An antibody approaching this site on a STAS-like domain-containing protein from Coprobacillaceae meets strands, helices and loops that mix charged, polar and hydrophobic side chains. Covering such a surface displaces water, and the new contacts must repay that cost. All structures and binding outcomes here come from computational prediction rather than measurement.

Target sequence: MEIEIVQYAQGDTAVSYDEGKKCYAEIKKCLNKNERIILNFKDVNYVITAFLNPIIGDLIMENDENIMNRIEIENANNDILNKIKIVKDGALLKRNDLDEE

Starting antibody variable domains: VH: EVQLLESGGGVVQPGGSLRLSCAASGFTFSEYKMNWVRQAPGRGLEWVSAILLSSSSTYYADSVKGRFTISRDNSKNTLYLQMNSLRAEDTAVYYCAKVIPSIGRLVSDRALDYWGQGTLVTVSS VL: DIVMTQSPLSLPVTPGEPASISCRSSQSLLDVFGYNYLDWYLQKPGQSPQLLIYLASKRASGVPDRFSGSGSGTDFTLKISRVEAEDVGVYYCMQTYEYPLTFGQGTRLEIK

Co-folded model of the target and the binder:
Amino acid sequence: MEIEIVQYAQGDTAVSYDEGKKCYAEIKKCLNKNERIILNFKDVNYVITAFLNPIIGDLIMENDENIMNRIEIENANNDILNKIKIVKDGALLKRNDLDEE
Amino acid sequence: EVQLLESGGGVVQPGGSLRLSCAASGFTFSEYKMNWVRQAPGRGLEWVSAILLSSSSTYYADSVKGRFTISRDNSKNTLYLQMNSLRAEDTAVYYCAKVIPSIGRLVSDRALDYWGQGTLVTVSS
Amino acid sequence: DIVMTQSPLSLPVTPGEPASISCRSSQSLLDVFGYNYLDWYLQKPGQSPQLLIYLASKRASGVPDRFSGSGSGTDFTLKISRVEAEDVGVYYCMQTYEYPLTFGQGTRLEIK
């Protein structure tokens, strides 16, 4: 399944938490299938972590830790990749605290 | 076993067109990014084009932008390169190449771990 | 575009000797995750290129231990600890940091 992030952006910027939640709702429709999820950042130059938190953060917190193996990031610039890493690492730390003991 | 077999090369006049094909087997074609790389006779390697997992995600060298179109048909396990407005400097062996596995990692590795045998394109009057 | 510069362009060696090939990029290939997006390829006479090293230092499957890659940022080195006759060919570095992907000019390794 492919998700075009630009559809949740204003012009070339993805800065809306509410649009991030809409994007995650679309991802959730595919979670009960054994499908790869492609997040395509073509024509997106800027994101903020508030946009990514419901997409990456909630995905990690609500699913098996292996869920990131089903995610492919395409066309993301280095700034976007760095923010994805920050959100992913933060969510994994929180998840590990919840799974201990 | 991974195998890539290019075809469609030949001799064409300047301004002509050719369509290269690359038949893939031994791996799940739709899960891998694919590339074209060329080598003019007696010269070094030149990257030509890439297509990602999304078939609309395509990239080109400046020397071929607007003239070449990369595409894939995942149902036929086949990569294509449509070459229009061919020039003498496009004369080369054209290789298709598969990208190394990187599924589920945020590492944007684009290493080309398997290459075909190549197909010769000659642009000559 | 990122320019890749190899040296030397011609490398005559005696079998059993070590060899070293340098590759320099016009900008850093190091990302914020600590990965260096630099590959090494070998093209033996009459053959298609083959991947030797990716991400600057990782050996591809089936590549002998005598091949090693090192470096970071803009300066990278391929080393062959003991050259064998089968290592003859042209060695290319390629950056994979951004599109368009770009190769170095190649280093021809020959037996002298």

Residues are numbered sequentially along each chain, without a standard antibody scheme. Each trial changes the working design, the best so far, and is compared with it. The starting antibody has no reliably modelled position on the target.

## Trial 1: Heavy-chain Leu52Glu

Q: Heavy-chain Leu52, in CDR-H2, has no dependable contacts yet. What does an acidic glutamate do here?

A: The variant is expected to be a weaker binder and is dropped. Its placement remains uncertain, so contacts cannot explain why.

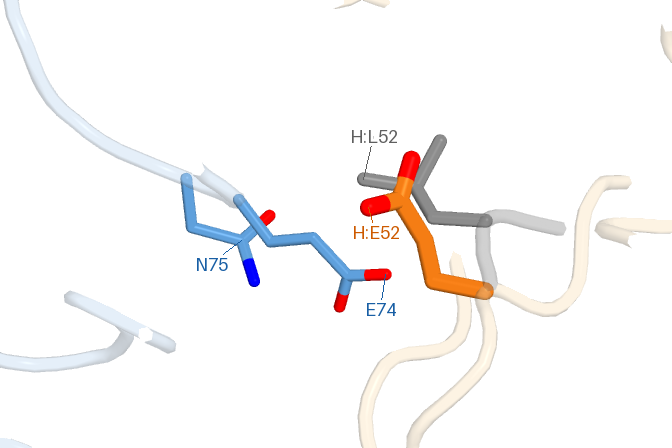
Heavy-chain Leu52Glu near target Glu74 and Asn75, with the old side chain gray, the new one orange and target residues blue. Here and below, any dashes link polar atoms that lie close in one sampled model; some don't hold up in repeat predictions, and the text doesn't count them.

## Trial 2: Heavy-chain Leu52Arg

Q: What if the same unplaced leucine becomes a positively charged arginine?

A: This comes out behind in the prediction, so leucine stays. The complex is still unsettled, and the result suggests only that neither charge suits this position in the starting antibody.

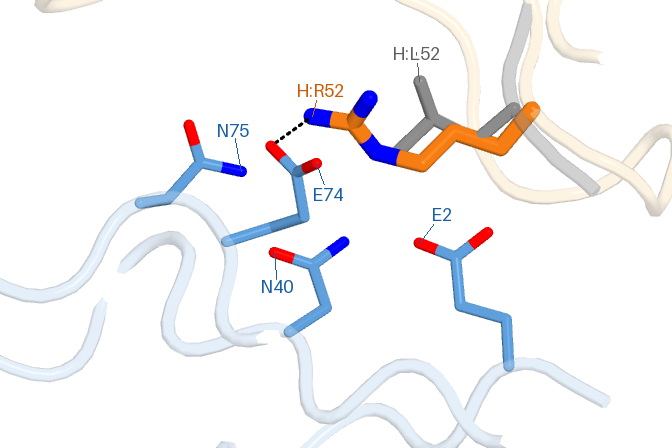
Heavy-chain Leu52Arg near target Glu2, Asn40, Glu74 and Asn75, with the old binder overlaid on the new pose.

## Trial 3: Heavy-chain Gly104Leu

Q: Heavy-chain Gly104, in CDR-H3, has no established partner. What follows from giving it a leucine side chain?

A: The predicted effect is negative, and glycine is kept. No trustworthy binding arrangement emerges. The loop may need glycine's flexibility, but that is conjecture.

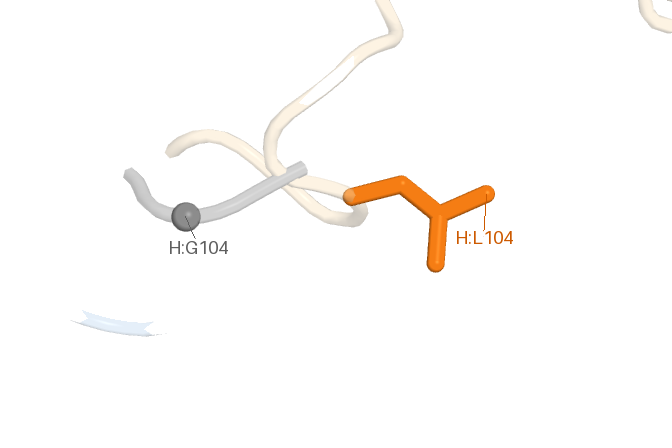
Heavy-chain Gly104Leu, with the old binder overlaid on the new pose and no target residue close enough to draw.

## Trial 4: Heavy-chain Tyr59Arg

Q: Heavy-chain Tyr59, in CDR-H2, also lacks defined contacts. How does arginine compare?

A: The two are about level in the prediction, and tyrosine remains. Arginine hydrogen-bonds to Asn75 in a target loop, apparently too little to make a difference.

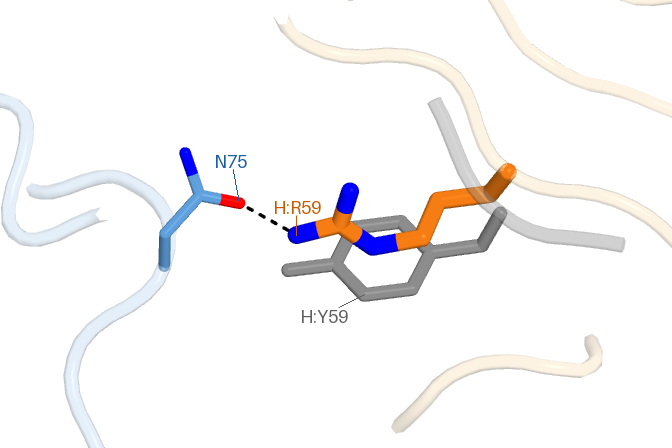
Heavy-chain Tyr59Arg beside target Asn75.

## Trial 5: Heavy-chain Ser54Arg

Q: Heavy-chain Ser54 is a small CDR-H2 residue with no known partner. What happens when it becomes long and positive?

A: The variant is expected to be a much stronger binder and becomes the working design. The complex is now well defined: Arg54 lies against target Glu2 and Glu4, forming a backbone hydrogen bond with Glu2 and a salt bridge with Glu4. Reaching this acidic strand with an opposite charge probably anchors the loop.

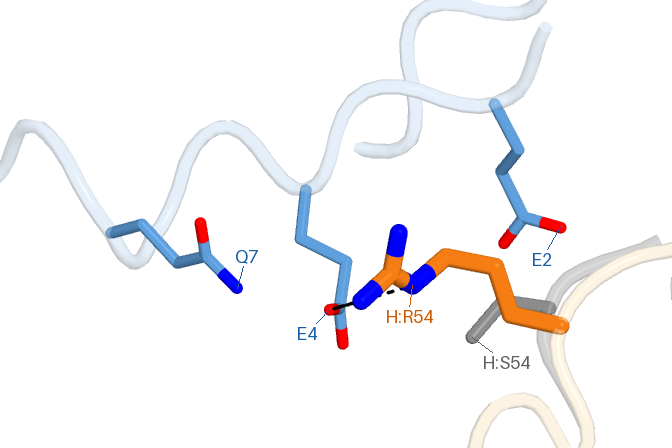
Heavy-chain Ser54Arg near target Glu2, Glu4 and Gln7, with the old binder overlaid on the new pose.

## Trial 6: Heavy-chain Arg105Asp

Q: Heavy-chain Arg105, in CDR-H3, pairs its backbone with those of target Met68 and Ile71. What does reversing its charge do?

A: The change scores far below the working design in the prediction and is discarded. Asp105 rests against target Lys85 instead, the backbone pairing disappears, and heavy-chain Ser102 loses its hydrogen bond to target Glu72. An acid near this glutamate-bearing strand may push the loop out of alignment.

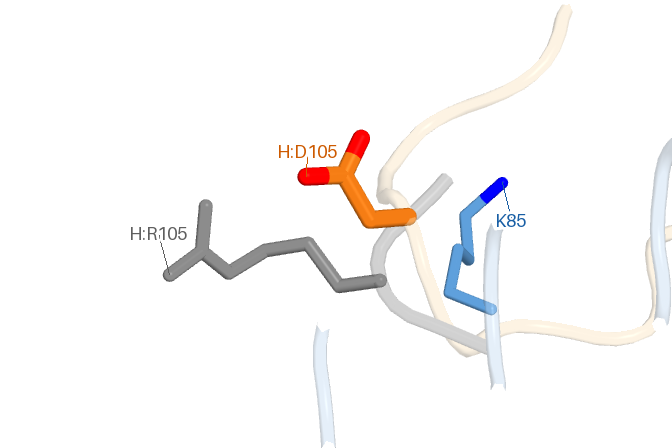
Heavy-chain Arg105Asp near target Lys85, with the old binder overlaid on the new pose.

## Trial 7: Heavy-chain Leu53Ser

Q: Heavy-chain Leu53, in CDR-H2, covers target Ile38 and makes a backbone hydrogen bond to target Glu2. How does a small, polar serine fare?

A: The predicted effect is strongly negative, so leucine stays. Serine only grazes those residues. Heavy-chain Arg54 also loses its packing against target Glu4, and heavy-chain Tyr59 its hydrogen bond to target Asn40. Leucine's hydrophobic contact likely steadies the whole loop.

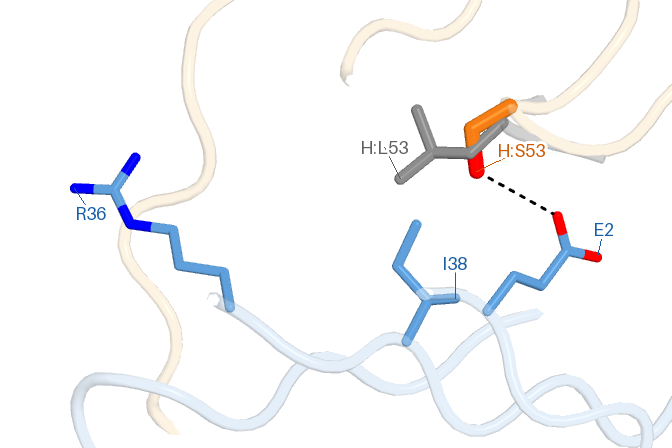
Heavy-chain Leu53Ser near target Glu2, Arg36 and Ile38.

## Trial 8: Heavy-chain Ser108Arg

Q: Heavy-chain Ser108, in CDR-H3, hydrogen-bonds to the backbone of target Ile73. What does arginine bring?

A: It comes out behind in the prediction and is not kept. Arg108 leans on target Glu74, and heavy-chain Asp109 gains a salt bridge with target Arg36. However, serine's bond is gone, as are those from heavy-chain Ser102, Arg105 and Val107 to target Glu72, Ile71 and Ile73, respectively. The bulk probably pries the loop from the strand.

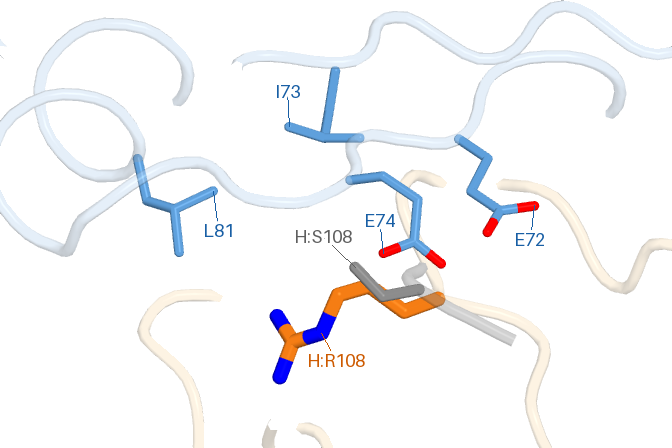
Heavy-chain Ser108Arg near target Glu72, Ile73, Glu74 and Leu81.

## Trial 9: Heavy-chain Val107Tyr

Q: Heavy-chain Val107, in CDR-H3, shares a backbone hydrogen bond with target Ile73. What is the effect of a large aromatic here?

A: Predicted binding is essentially unchanged, and valine remains. Tyrosine merely brushes target Ile71, Glu72 and Ile73, without the backbone bond. Heavy-chain Ser102 loses its bond to target Glu72, while heavy-chain Asp109 gains a salt bridge with target Arg36. Gains and losses may cancel.

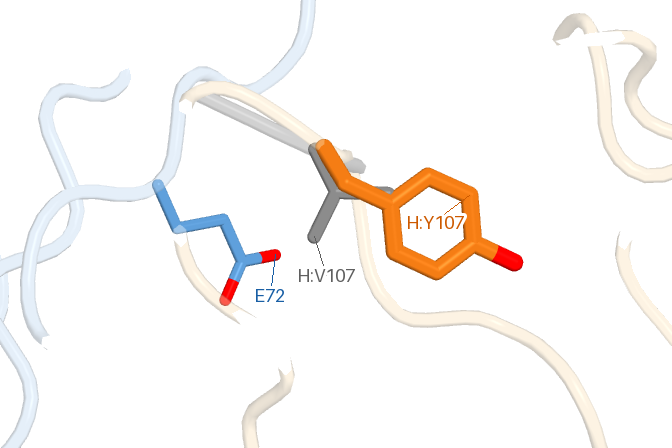
Heavy-chain Val107Tyr beside target Glu72.

## Trial 10: Heavy-chain Leu106Phe

Q: Heavy-chain Leu106, in CDR-H3, nestles among target Met68, Ile71, Ile73 and Lys88, with a backbone bond to Ile71. How does phenylalanine compare?

A: Phenylalanine scores above leucine in the prediction and joins the working design. It keeps those contacts and also reaches Ile56 and Ile84 in the target's helices. The larger ring probably fills this hydrophobic pocket more completely.

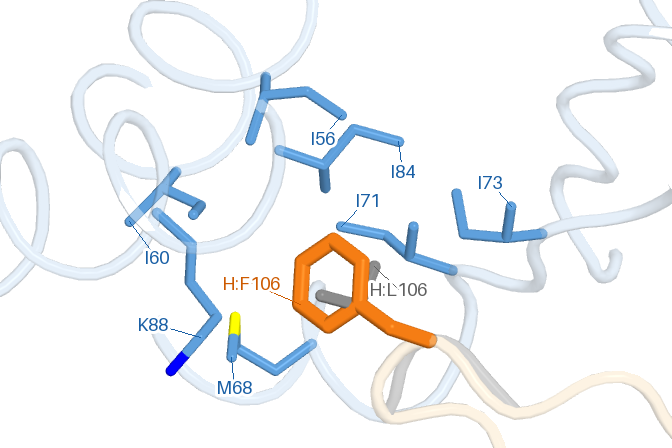
Heavy-chain Leu106Phe among target Ile56, Ile60, Met68, Ile71, Ile73, Ile84 and Lys88.

## Trial 11: Heavy-chain Leu52Tyr

Q: Heavy-chain Leu52 now sits against target Glu2 and Glu74. What does tyrosine do in its place?

A: The prediction is roughly a tie, so leucine stays. Tyrosine keeps both contacts, touches target Asn40 and hydrogen-bonds to Glu74. Heavy-chain Ser57 and Arg110 gain hydrogen bonds to target Glu4 and Asn75, respectively. These bonds may only replace ones previously made with water.

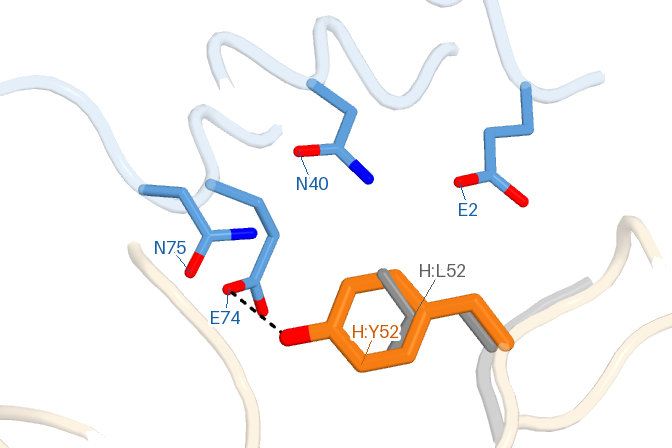
Heavy-chain Leu52Tyr near target Glu2, Asn40, Glu74 and Asn75.

## Trial 12: Heavy-chain Asp109Thr

Q: Heavy-chain Asp109, in CDR-H3, makes a backbone hydrogen bond to target Glu72 and lies against it, bringing their negative charges close. What follows from a neutral threonine?

A: The predicted effect is positive, and the change is carried forward. Threonine keeps the backbone bond without the like charge. Relief from repulsion apparently outweighs losing heavy-chain Phe106's contact with target Ile56 and heavy-chain Val107's backbone bond with target Ile73.

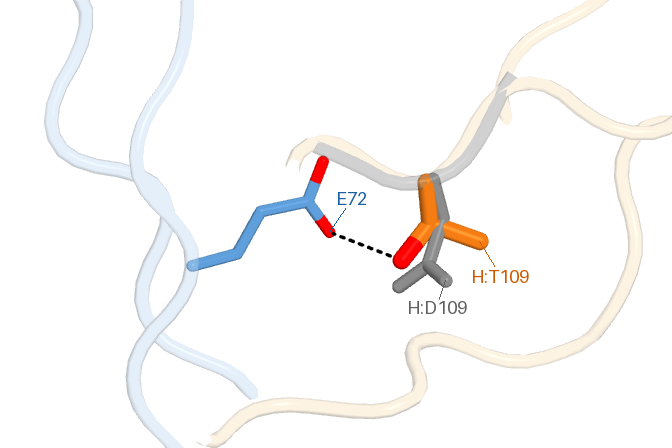
Heavy-chain Asp109Thr beside target Glu72.

## Trial 13: Heavy-chain Arg54Lys

Q: Heavy-chain Arg54 has a backbone bond to target Glu2 and a salt bridge with target Glu4, and lies along both. How does lysine perform?

A: Neither comes out ahead in the prediction, and arginine is retained. Lysine reproduces the same contacts, suggesting that reach and positive charge matter more than the particular basic group.

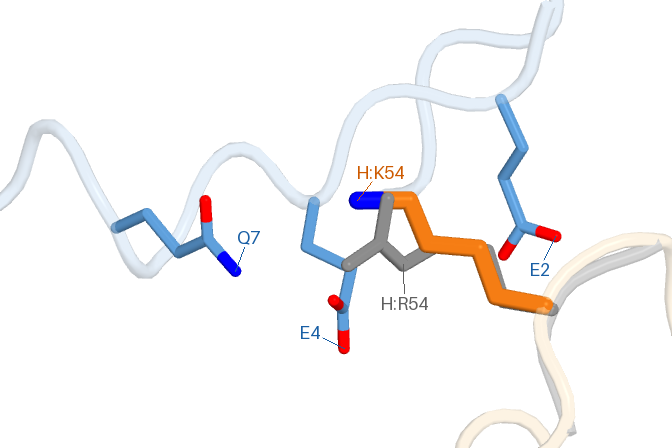
Heavy-chain Arg54Lys near target Glu2, Glu4 and Gln7.

## Trial 14: Light-chain Phe33Asn

Q: Light-chain Phe33, in CDR-L1, lies across Leu81, Ile84, Lys85 and Lys88 on a target helix. What happens with a polar asparagine?

A: The variant is expected to be a much weaker binder and is dropped. The antibody can no longer be placed reliably. A small amide probably cannot replace a ring that covers hydrophobic side chains and the nonpolar stems of lysines.

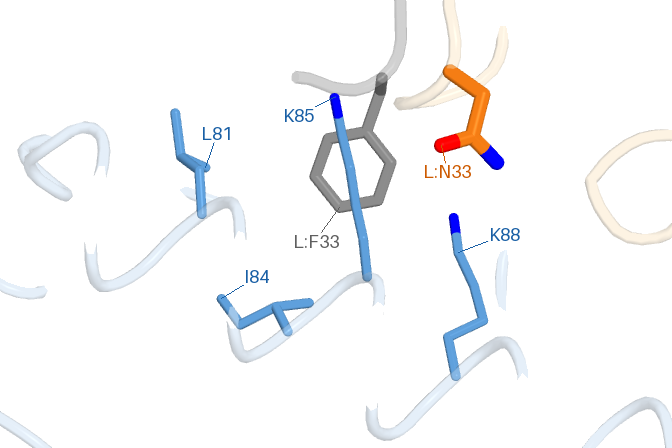
Light-chain Phe33Asn near target Leu81, Ile84, Lys85 and Lys88.

## Trial 15: Heavy-chain Tyr59Thr

Q: Heavy-chain Tyr59 now hydrogen-bonds to target Asn40 and Asn75 and rests against target Lys42 and Asn75. What does the shorter threonine do?

A: The predicted effect is neutral, and tyrosine stays. Threonine only skims Lys42, while heavy-chain Ser57 picks up a hydrogen bond to Asn40. Together with the arginine result, this suggests a tolerant position.

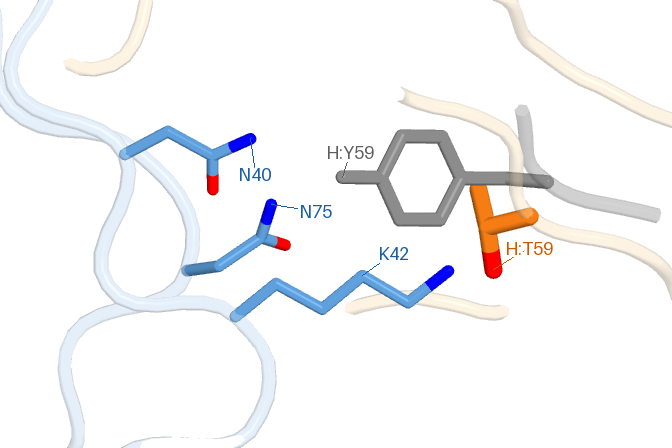
Heavy-chain Tyr59Thr near target Asn40, Lys42 and Asn75.

## The resulting design

The best design overall carries heavy-chain Ser54Arg/Leu106Phe/Asp109Thr. It has a confidently modelled interface and is expected to be a much stronger binder than the starting antibody.

Final sequences: VH: EVQLLESGGGVVQPGGSLRLSCAASGFTFSEYKMNWVRQAPGRGLEWVSAILLRSSSTYYADSVKGRFTISRDNSKNTLYLQMNSLRAEDTAVYYCAKVIPSIGRFVSTRALDYWGQGTLVTVSS VL: DIVMTQSPLSLPVTPGEPASISCRSSQSLLDVFGYNYLDWYLQKPGQSPQLLIYLASKRASGVPDRFSGSGSGTDFTLKISRVEAEDVGVYYCMQTYEYPLTFGQGTRLEIK

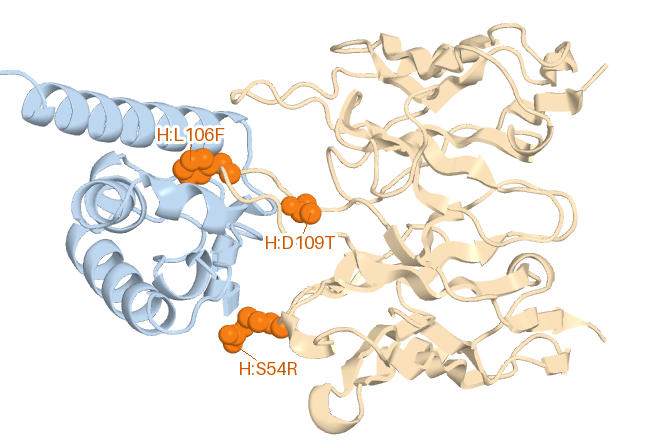
The whole final complex, with the target pale blue, the binder pale orange and side chains that differ from the start shown as orange spheres.

## What this target wants

The predictions favor positive or neutral partners for the target's strand glutamates. Heavy-chain position 54 suits arginine or lysine, reaching target Glu4, and position 109 does better with threonine than with an acid beside target Glu72. In the final model, heavy-chain Lys33 also forms salt bridges with target Glu72 and Glu74, and heavy-chain Arg110 with Glu74, though neither was varied.

They also favor substantial hydrophobic side chains: heavy-chain Leu53 over target Ile38, heavy-chain Phe106 in the pocket around target Met68, Ile71, Ile73 and Ile84, and light-chain Phe33 on the neighboring helix. Heavy-chain Arg105 and the small Ser108 appear to keep CDR-H3 bonded to the target's backbone.

The changes to avoid, by these predictions, are acids at heavy-chain 105 or 109, a bulky arginine at heavy-chain 108, and small polar replacements at heavy-chain 53 or light-chain 33. Charge at heavy-chain 52 and leucine at heavy-chain 104 are also disfavored, though they were tried only before the complex was well defined. Tyrosine at heavy-chain 52 or 107, and arginine or threonine at heavy-chain 59, make little predicted difference.